Interviewer: The target is the rod shape-determining protein from an uncultured Oscillibacter species.

Its sequence: MVQRVRPGMRDAFYEGGRPLLEEWSRTFAPAEITVRCLKTGKQVREKSLVAAQIRAEDGMMERCLAAGEAARAYEDVSGAVVFSPLREGQVACYGGARFLFKALLRQMGPLLPKPLVCVRVQDRTTQVEEIAMTDALLQAGARKVLLYRGSLSGALDRVAERKELRNAVVVHIEPGM

The starting minibinder: MEKLAESKLAILYYDEDRRRYKLRVWEDILRDGGFYTTSFKHKGYTIFVTFYYTKEEGPQILSILIVRLKR

In silico complex, binder last:
């Protein structure tokens, strides 16, 4: 019998080459991520890494255990996986990215009122990537998220109210190594 | 088309002819407007697939991440 789509199933597609698992695994260094307060210049910097617990019975990612360099402590822990939740400047693993962003905003200290968070996106950034970035940052503690292209000052002049600039921060995601 | 792995949420395939992945998900366990991450074990690696789901458009893959399993 040929196994076919069951009722209630939907398909999605993702372009890419077949995984060359050995080659793929050896080449990735984690990105670095910086959060900087525009008013004060205060800055925190961290590796884009998380440790996540994998549920043994179904392989689902259950929760994040650590963010940044601290995640490396879990490299030897059974049932945990250490990885970067960001790829090419965008959210790749939503739950991991939310956890990482939350940790970074907490390192900035109390930001009251909640901050306007600004992130530069590229021309090729897709709608789903924009939704993921925006929602992850809102859930991490942002009051509002500004995704911008071109200059930050130009974007702020067009869309930010003066009161939002008191606690504005910029998230910058650098390529690894 | 080759089935690479299956989780309780989805089945992951690779289509050699079109050089792309296919993710087949069970809609009845998904909520409209949600992000989901599922993982698969495949030949010593963990593969994470993150997707966004709406009832109107179905699943839309955000990323496929391949992570080497720990020893």
């Amino acid at each position: 019998m040929v196994q076919r789509v069951r009722p209630g199933m939907r398909d999605a597609f993702y372009e890419g080459g077949r995984p060359l698992l050995e080659e793929w695994s050896r080449t990735f260094a984690p990105a670095e991520i910086t959060v900087r307060c525009l008013k004060t210049g205060k800055q925190v910097r961290e590796k884009s890494l998380v440790a996540a617990q994998i549920r043994a019975e179904d392989g689902m990612m259950e929760r994040c255990l650590a963010a940044g360099e601290a995640a490396r402590a879990y490299e030897d822990v059974s049932g945990a996986v250490v990885f970067s939740p960001l790829r090419e400047g965008q959210v790749a693993c939503y739950g991991g990215a939310r956890f990482l962003f939350k940790a970074l905003l907490r390192q900035m200290g109390p930001l009251l009122p909640k901050p306007l968070v600004c992130v530069r996106v590229q021309d090729r950034t897709t709608q789903v990537e924009e939704i993921a970035m925006t929602d992850a940052l809102l859930q991490a503690g942002a009051r509002k998220v500004l995704l911008y292209r071109g200059s930050l000052s130009g974007a702020l002049d067009r869309v930010a109210e003066r009161k939002e600039l008191r606690n504005a921060v910029v998230v910058h995601i650098e390529p690894g190594m | 088309m080759e089935k690479l792995a299956e989780s309780k949420l989805a089945i992951l395939y690779y289509d050699e002819d079109r050089r792309r992945y296919k993710l087949r998900v069970w809609e009845d366990i998904l909520r409209d407007g949600g992000f989901y991450t599922t993982s698969f074990k495949h030949k010593g690696y963990t593969i994470f697939v993150t997707f966004y789901y709406t009832k109107e458009e179905g699943p839309q893959i955000l990323s496929i991440l391949i992570v080497r399993l720990k020893r």

Designer: Every structure and binding effect discussed here is computed rather than measured.

Interviewer: The first step changes the binder's threonine 37 to valine, serine 63 to tryptophan and isoleucine 64 to aspartate. What happens?

Designer: Thr37 grazes the target, Ser63 hydrogen-bonds to target Ala92, and Ile64 rests against target Tyr14. Predicted affinity is far lower after these mutations. Trp63 reaches target Arg87 but loses the hydrogen bond, while Asp64 puts a charge against the tyrosine ring. Either could be costly.

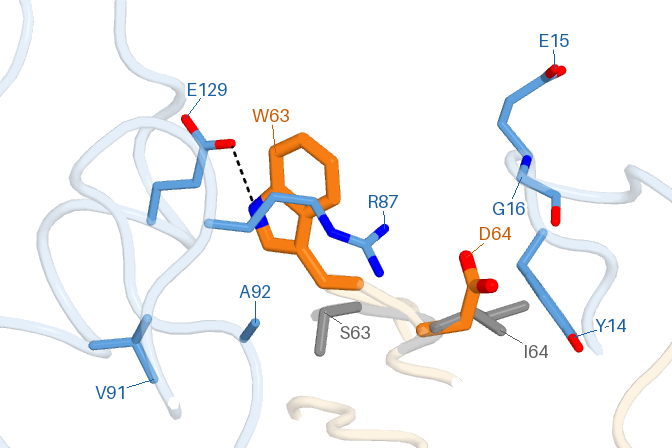
Serine 63 to tryptophan and isoleucine 64 to aspartate near target Tyr14, Arg87 and Ala92, with old side chains gray, new ones orange and target residues blue. Each close-up shows one of several predicted models, with close polar atoms joined by dashes; a bond that most other predictions lack is treated as absent in the text.

Interviewer: What about arginine 20 to aspartate, tyrosine 21 to lysine and valine 67 to isoleucine?

Designer: Arg20 touches target Phe13 and Glu15, Tyr21 pairs backbones with target Tyr14 and packs against it, and Val67 meets target Val81 and Phe83. This ranks far lower. The binder shifts, and positions 20 and 21 lose steady contact, suggesting that their side chains help keep the strands paired.

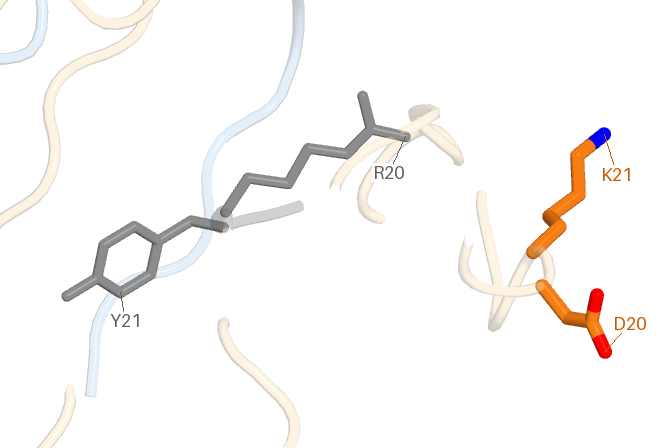
Tyrosine 21 to lysine and arginine 20 to aspartate, with the old binder overlaid on the new pose.

Interviewer: And isoleucine 66 to arginine, arginine 68 to lysine and lysine 70 to arginine?

Designer: Ile66 touches target Pro19, Arg68 has no steady partner, and Lys70 meets target Glu75. The combination is computed to be unfavorable. Arg66 reaches target Leu21, and Arg70 forms a salt bridge with target Asp76 but approaches the like-charged target Arg26. Hydrogen bonds lost at binder Tyr21 and Ile64 may also offset the gains.

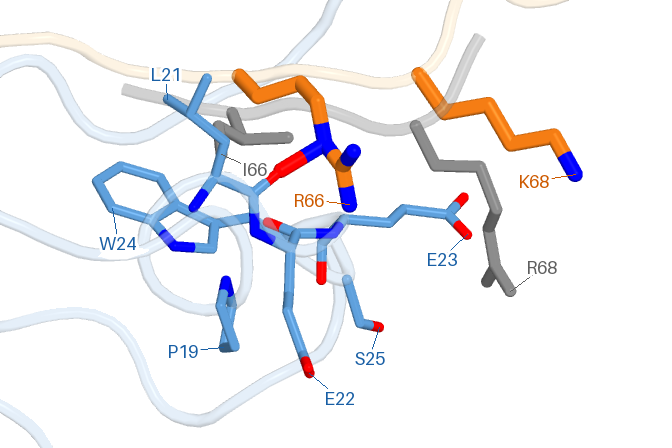
Isoleucine 66 to arginine and arginine 68 to lysine near target Pro19, Leu21 and Glu23.

Interviewer: Next come tyrosine 45 to phenylalanine, phenylalanine 48 to glutamate and tyrosine 52 to lysine.

Designer: Tyr45 makes no steady contact, but Phe48 sits among target Ile54, Met61, Val81 and Phe83, and Tyr52 covers target Val128 and Ile131. The step is predicted to destabilize the complex greatly. No reliable binding arrangement emerges, plausibly because charges replace rings at hydrophobic patches.

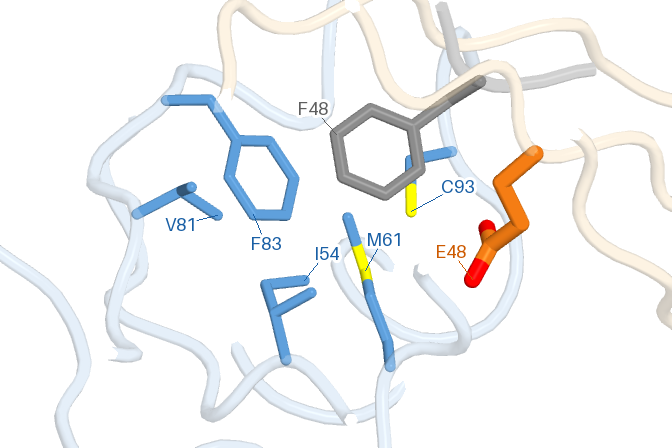
Phenylalanine 48 to glutamate among target Ile54, Met61, Val81 and Phe83.

Interviewer: How do arginine 18 to alanine, tyrosine 21 to lysine and tyrosine 52 to tryptophan fare?

Designer: Binder Arg18 only brushes target Glu15, while the tyrosines make the contacts just described. Predicted affinity is much lower. The binder moves, Lys21 disengages, and Trp52 keeps only target Val128. Lysine 21 is again a suspect, though never tested alone.

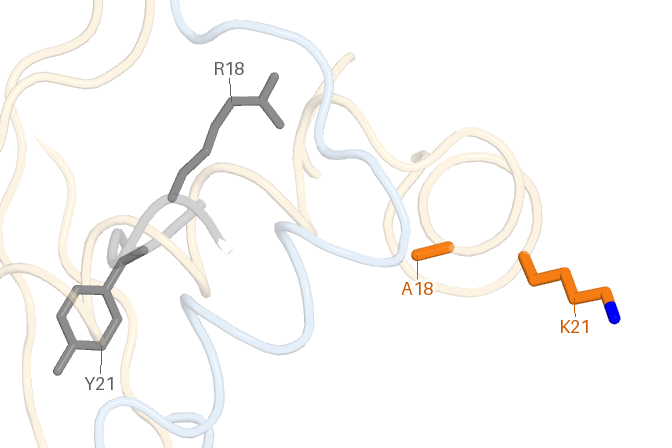
Tyrosine 21 to lysine and arginine 18 to alanine, with the old binder overlaid on the new pose.

Interviewer: What of tyrosine 21 to glutamate, arginine 24 to tyrosine and leucine 65 to aspartate?

Designer: Along the same strand as Tyr21, Arg24 forms a salt bridge with target Asp11. Leu65 lies against target Phe83 and Ala92. This is predicted to be strongly deleterious, and the binder cannot be placed with confidence. Removing a charge pair while adding acids at packing sites probably compounds the damage.

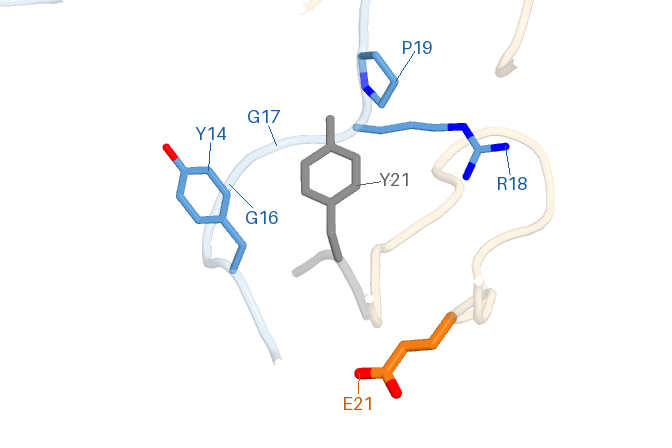
Tyrosine 21 to glutamate, overlaid on the earlier pose, near target Tyr14, Gly17 and Pro19.

Interviewer: And glutamate 2 to arginine, glutamate 56 to alanine and leucine 65 to glutamine?

Designer: Glu2 pairs with target Arg18, Glu56 skims target Arg10, and Leu65 contacts target Phe83. The variant ranks lower. Binder positions 2 and 16 lose their salt bridges to target Arg18, and Gln65 trades target Phe83 for a hydrogen bond to target Ser84. The new polar contacts apparently do not compensate.

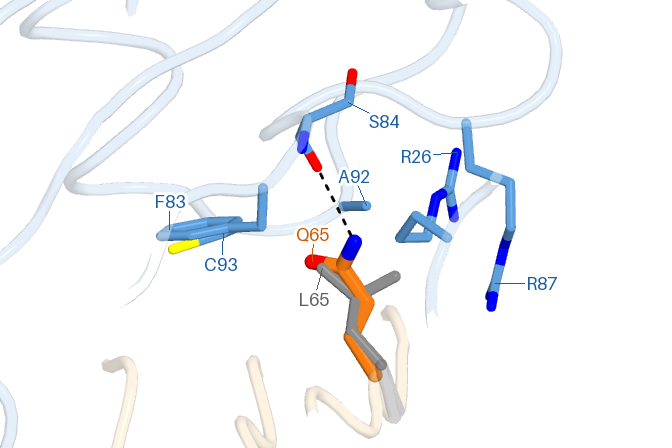
Leucine 65 to glutamine near target Phe83, Ser84 and Ala92.

Interviewer: What follows from arginine 19 to asparagine, lysine 22 to tyrosine and glutamate 27 to glutamine?

Designer: Arg19 pairs backbones with target Gly16, Lys22 touches target Asp11 and Phe13, and Glu27 forms a salt bridge with target Arg10. Predicted affinity is lower. Asn19 loses the backbone bond, Tyr22 keeps only target Phe13, and Gln27 reduces the bridge to a hydrogen bond. Both ends of the paired strand may loosen.

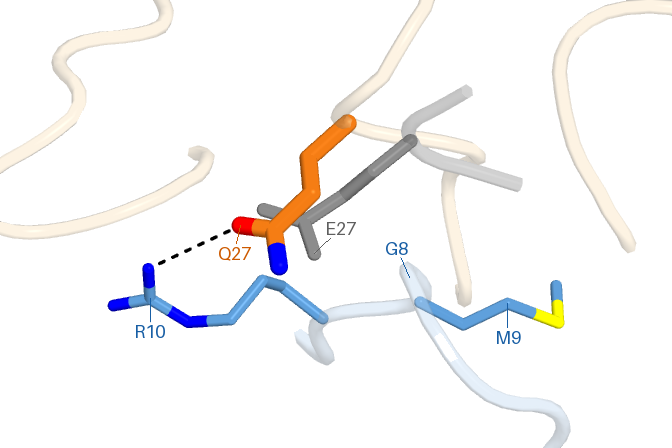
Glutamate 27 to glutamine beside target Gly8, Met9 and Arg10.

Interviewer: Now take tyrosine 21 to glutamate, phenylalanine 48 to leucine and leucine 65 to methionine.

Designer: Tyr21 lies against target Tyr14, while Phe48 and Leu65 share target Phe83. The result is computed to be highly unfavorable. In a different pose, Met65 keeps its partners, but Glu21 disengages and Leu48 retains only target Phe83. Leucine may be too small for that patch, though Glu21 could explain the loss too.

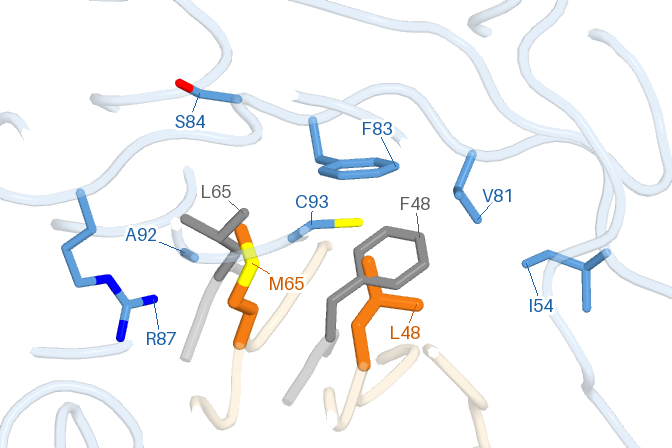
Leucine 65 to methionine and phenylalanine 48 to leucine near target Ile54, Val81, Phe83 and Ala92.

Interviewer: What about serine 7 to asparagine, isoleucine 66 to proline and arginine 68 to lysine?

Designer: Ser7 grazes target Asp58, Ile66 touches target Pro19, and Arg68 lacks a steady partner. This ranks higher, replacing the start as the best design so far. Asn7 hydrogen-bonds to the backbone of target Asp58, and binder Lys8 and Thr38 gain bonds to the same loop. Pro66 meets target Trp24, while Lys68 stays free. Both the loop contacts and the ring packing may contribute.

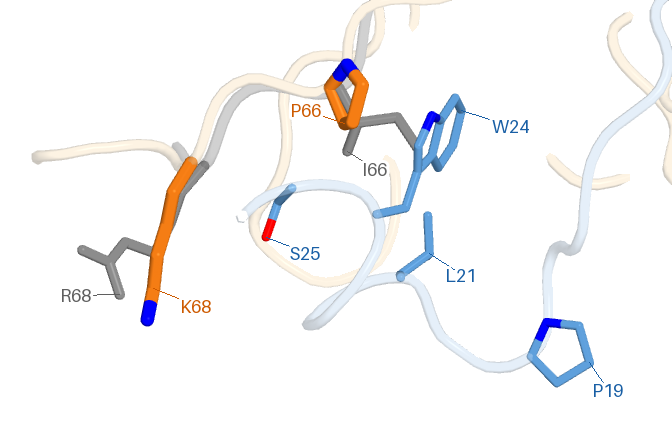
Isoleucine 66 to proline and arginine 68 to lysine near target Pro19, Leu21 and Trp24.

Interviewer: From there, what do lysine 8 to glutamate, leucine 9 to glutamate and threonine 50 to serine do?

Designer: Lys8 pairs backbones with target Glu57, Leu9 touches target Met60, and Thr50 hydrogen-bonds to target Ala92. The step is predicted to be beneficial, and all three mutations carry forward. Glu8 forms a salt bridge with target Arg55, both glutamates touch target Met60, and Ser50 bonds to the backbone of target Tyr94. The charge pair is a plausible contributor, but it is not isolated.

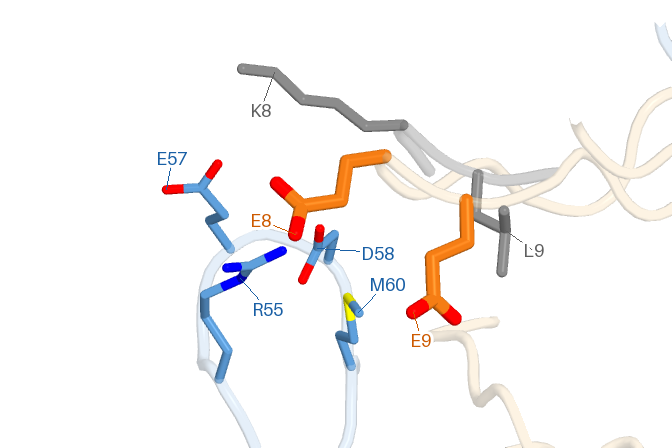
Lysine 8 to glutamate and leucine 9 to glutamate near target Arg55, Glu57 and Met60.

Interviewer: Next are arginine 19 to threonine, tryptophan 26 to glutamate and phenylalanine 35 to valine.

Designer: Arg19 bonds to target Gly16, Trp26 spans target Arg6 through Met9, and Phe35 touches target Tyr94, Val128, Ile131 and Ala132. The set is predicted to be neutral and is not kept. Thr19 preserves the backbone bond, Glu26 retains target Met9, and Val35 meets target Tyr94, Ala132 and Asp135. These large rings seem dispensable.

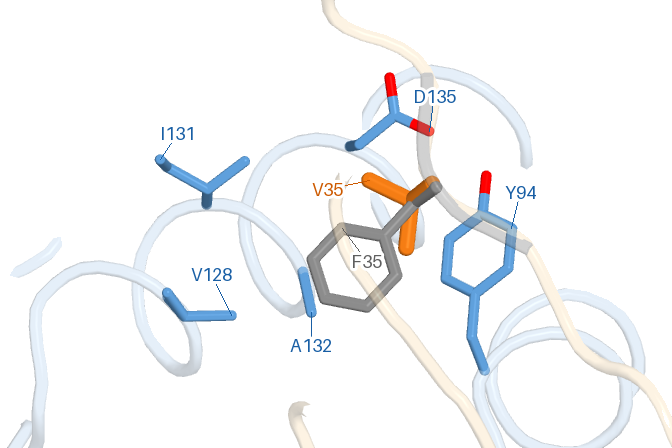
Phenylalanine 35 to valine near target Tyr94, Ala132 and Asp135.

Interviewer: And phenylalanine 35 to valine with arginine 20 to phenylalanine and serine 39 to phenylalanine?

Designer: Phe35 and Arg20 sit as before, and Ser39 hydrogen-bonds to the target backbone at Gly59 and Met61. Here predicted affinity is far lower. Phe20 keeps arginine's partners, but Phe39 loses those bonds, and binder Asn7 and Glu8 lose contacts nearby. Since Val35 is tolerated in the previous step, bulk at position 39 is the likeliest cause.

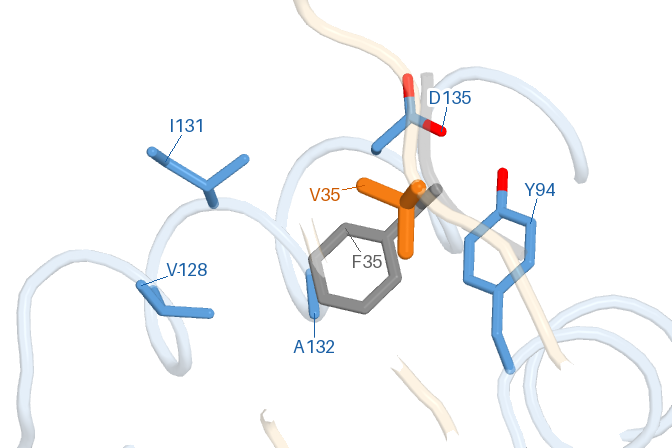
Phenylalanine 35 to valine beside target Tyr94, Val128, Ile131 and Ala132.

Interviewer: How about arginine 20 to tyrosine, lysine 22 to isoleucine and lysine 70 to arginine?

Designer: Arg20 and Lys22 share target Phe13, and Lys70 now only brushes target Glu75. The variant ranks about the same, so the best design so far stands. Tyr20 keeps target Glu15, Ile22 keeps target Asp11 and Phe13, and Arg70 remains peripheral. Positions 20 and 22 apparently need no positive charge.

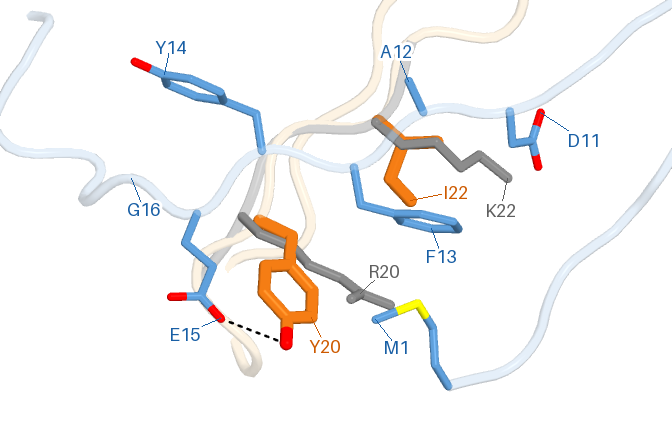
Arginine 20 to tyrosine and lysine 22 to isoleucine near target Asp11, Phe13 and Glu15.

Interviewer: What happens with lysine 22 to arginine, tyrosine 45 to leucine and glutamine 60 to asparagine?

Designer: Lys22 lies against target Asp11 and Phe13, while the other two make only glancing contacts. Predicted affinity is essentially unchanged, and nothing carries forward. Arg22 gains a salt bridge to target Asp11, and Leu45 and Asn60 stay marginal. Packing lost at target Val128 and Ile131 may cancel the gain.

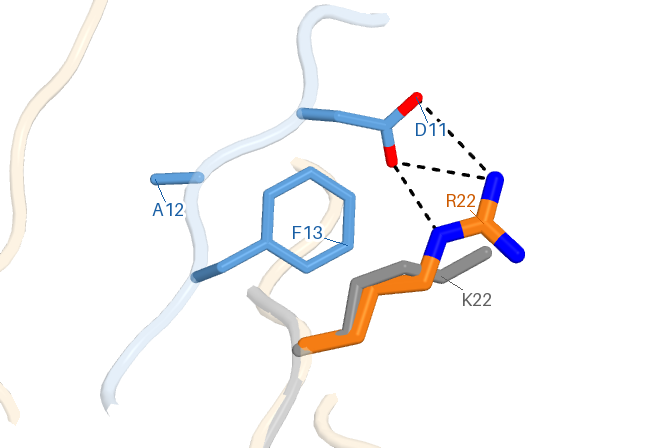
Lysine 22 to arginine beside target Asp11, Ala12 and Phe13.

Interviewer: And aspartate 28 to glutamate, phenylalanine 35 to tyrosine and proline 59 to glutamate?

Designer: Asp28 forms a salt bridge with target Arg6, Phe35 occupies its hydrophobic patch, and Pro59 rests on target Arg10, Asp11 and Ala12. This is predicted to destabilize the complex severely. No dependable pose emerges, so contacts cannot explain it. An acid near target Asp11 or a buried hydroxyl at position 35 might be responsible.

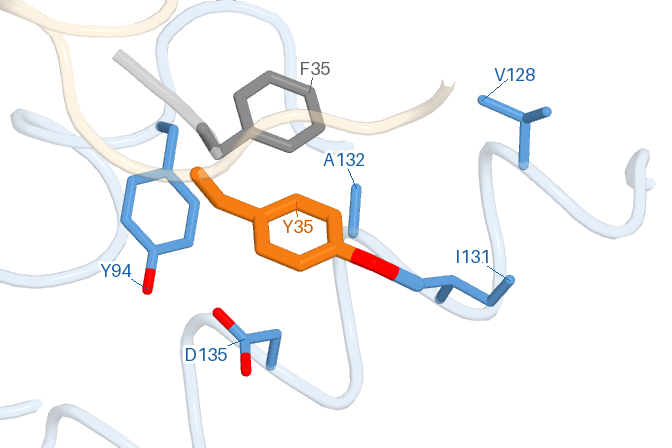
Phenylalanine 35 to tyrosine near target Tyr94, Val128, Ile131 and Ala132.

Interviewer: Which design is best overall?

Designer: The one from step eleven, carrying Asn7, Glu8, Glu9, Ser50, Pro66 and Lys68. It ranks far higher than the start, with a confidently predicted interface.

Its sequence: MEKLAENEEAILYYDEDRRRYKLRVWEDILRDGGFYTTSFKHKGYTIFVSFYYTKEEGPQILSILPVKLKR

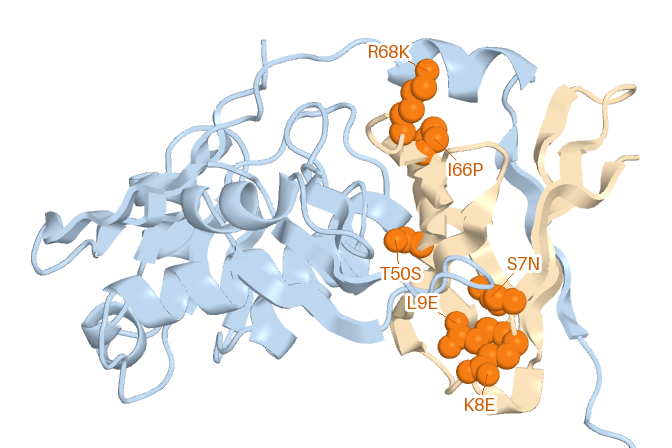
The whole final complex, with the target pale blue, the binder pale orange and side chains that differ from the start as orange spheres.

Interviewer: What does this target want from a binder?

Designer: Because the mutations come in groups, individual roles are inferences. The predictions favor a binder strand, residues 19 to 27, paired with target Gly8 through Gly16. It carries an aromatic Tyr21, with Arg24 and Glu27 opposite target Asp11 and Arg10. They also favor hydrophobic packing: binder Phe48 and Leu65 around target Phe83, Tyr52 on target Ile131, Ile64 on target Tyr14, and Pro66 on target Trp24.

Near target Arg55 through Met61, they favor polar binder residues, namely Asn7, an acidic Glu8 and a small Ser39. Binder positions 20, 22, 26 and 35 tolerate some substitutions. The predictions disfavor charges at binder positions 21, 48, 52, 64 and 65, bulk at 39, and trading hydrophobic packing for extra polar contacts.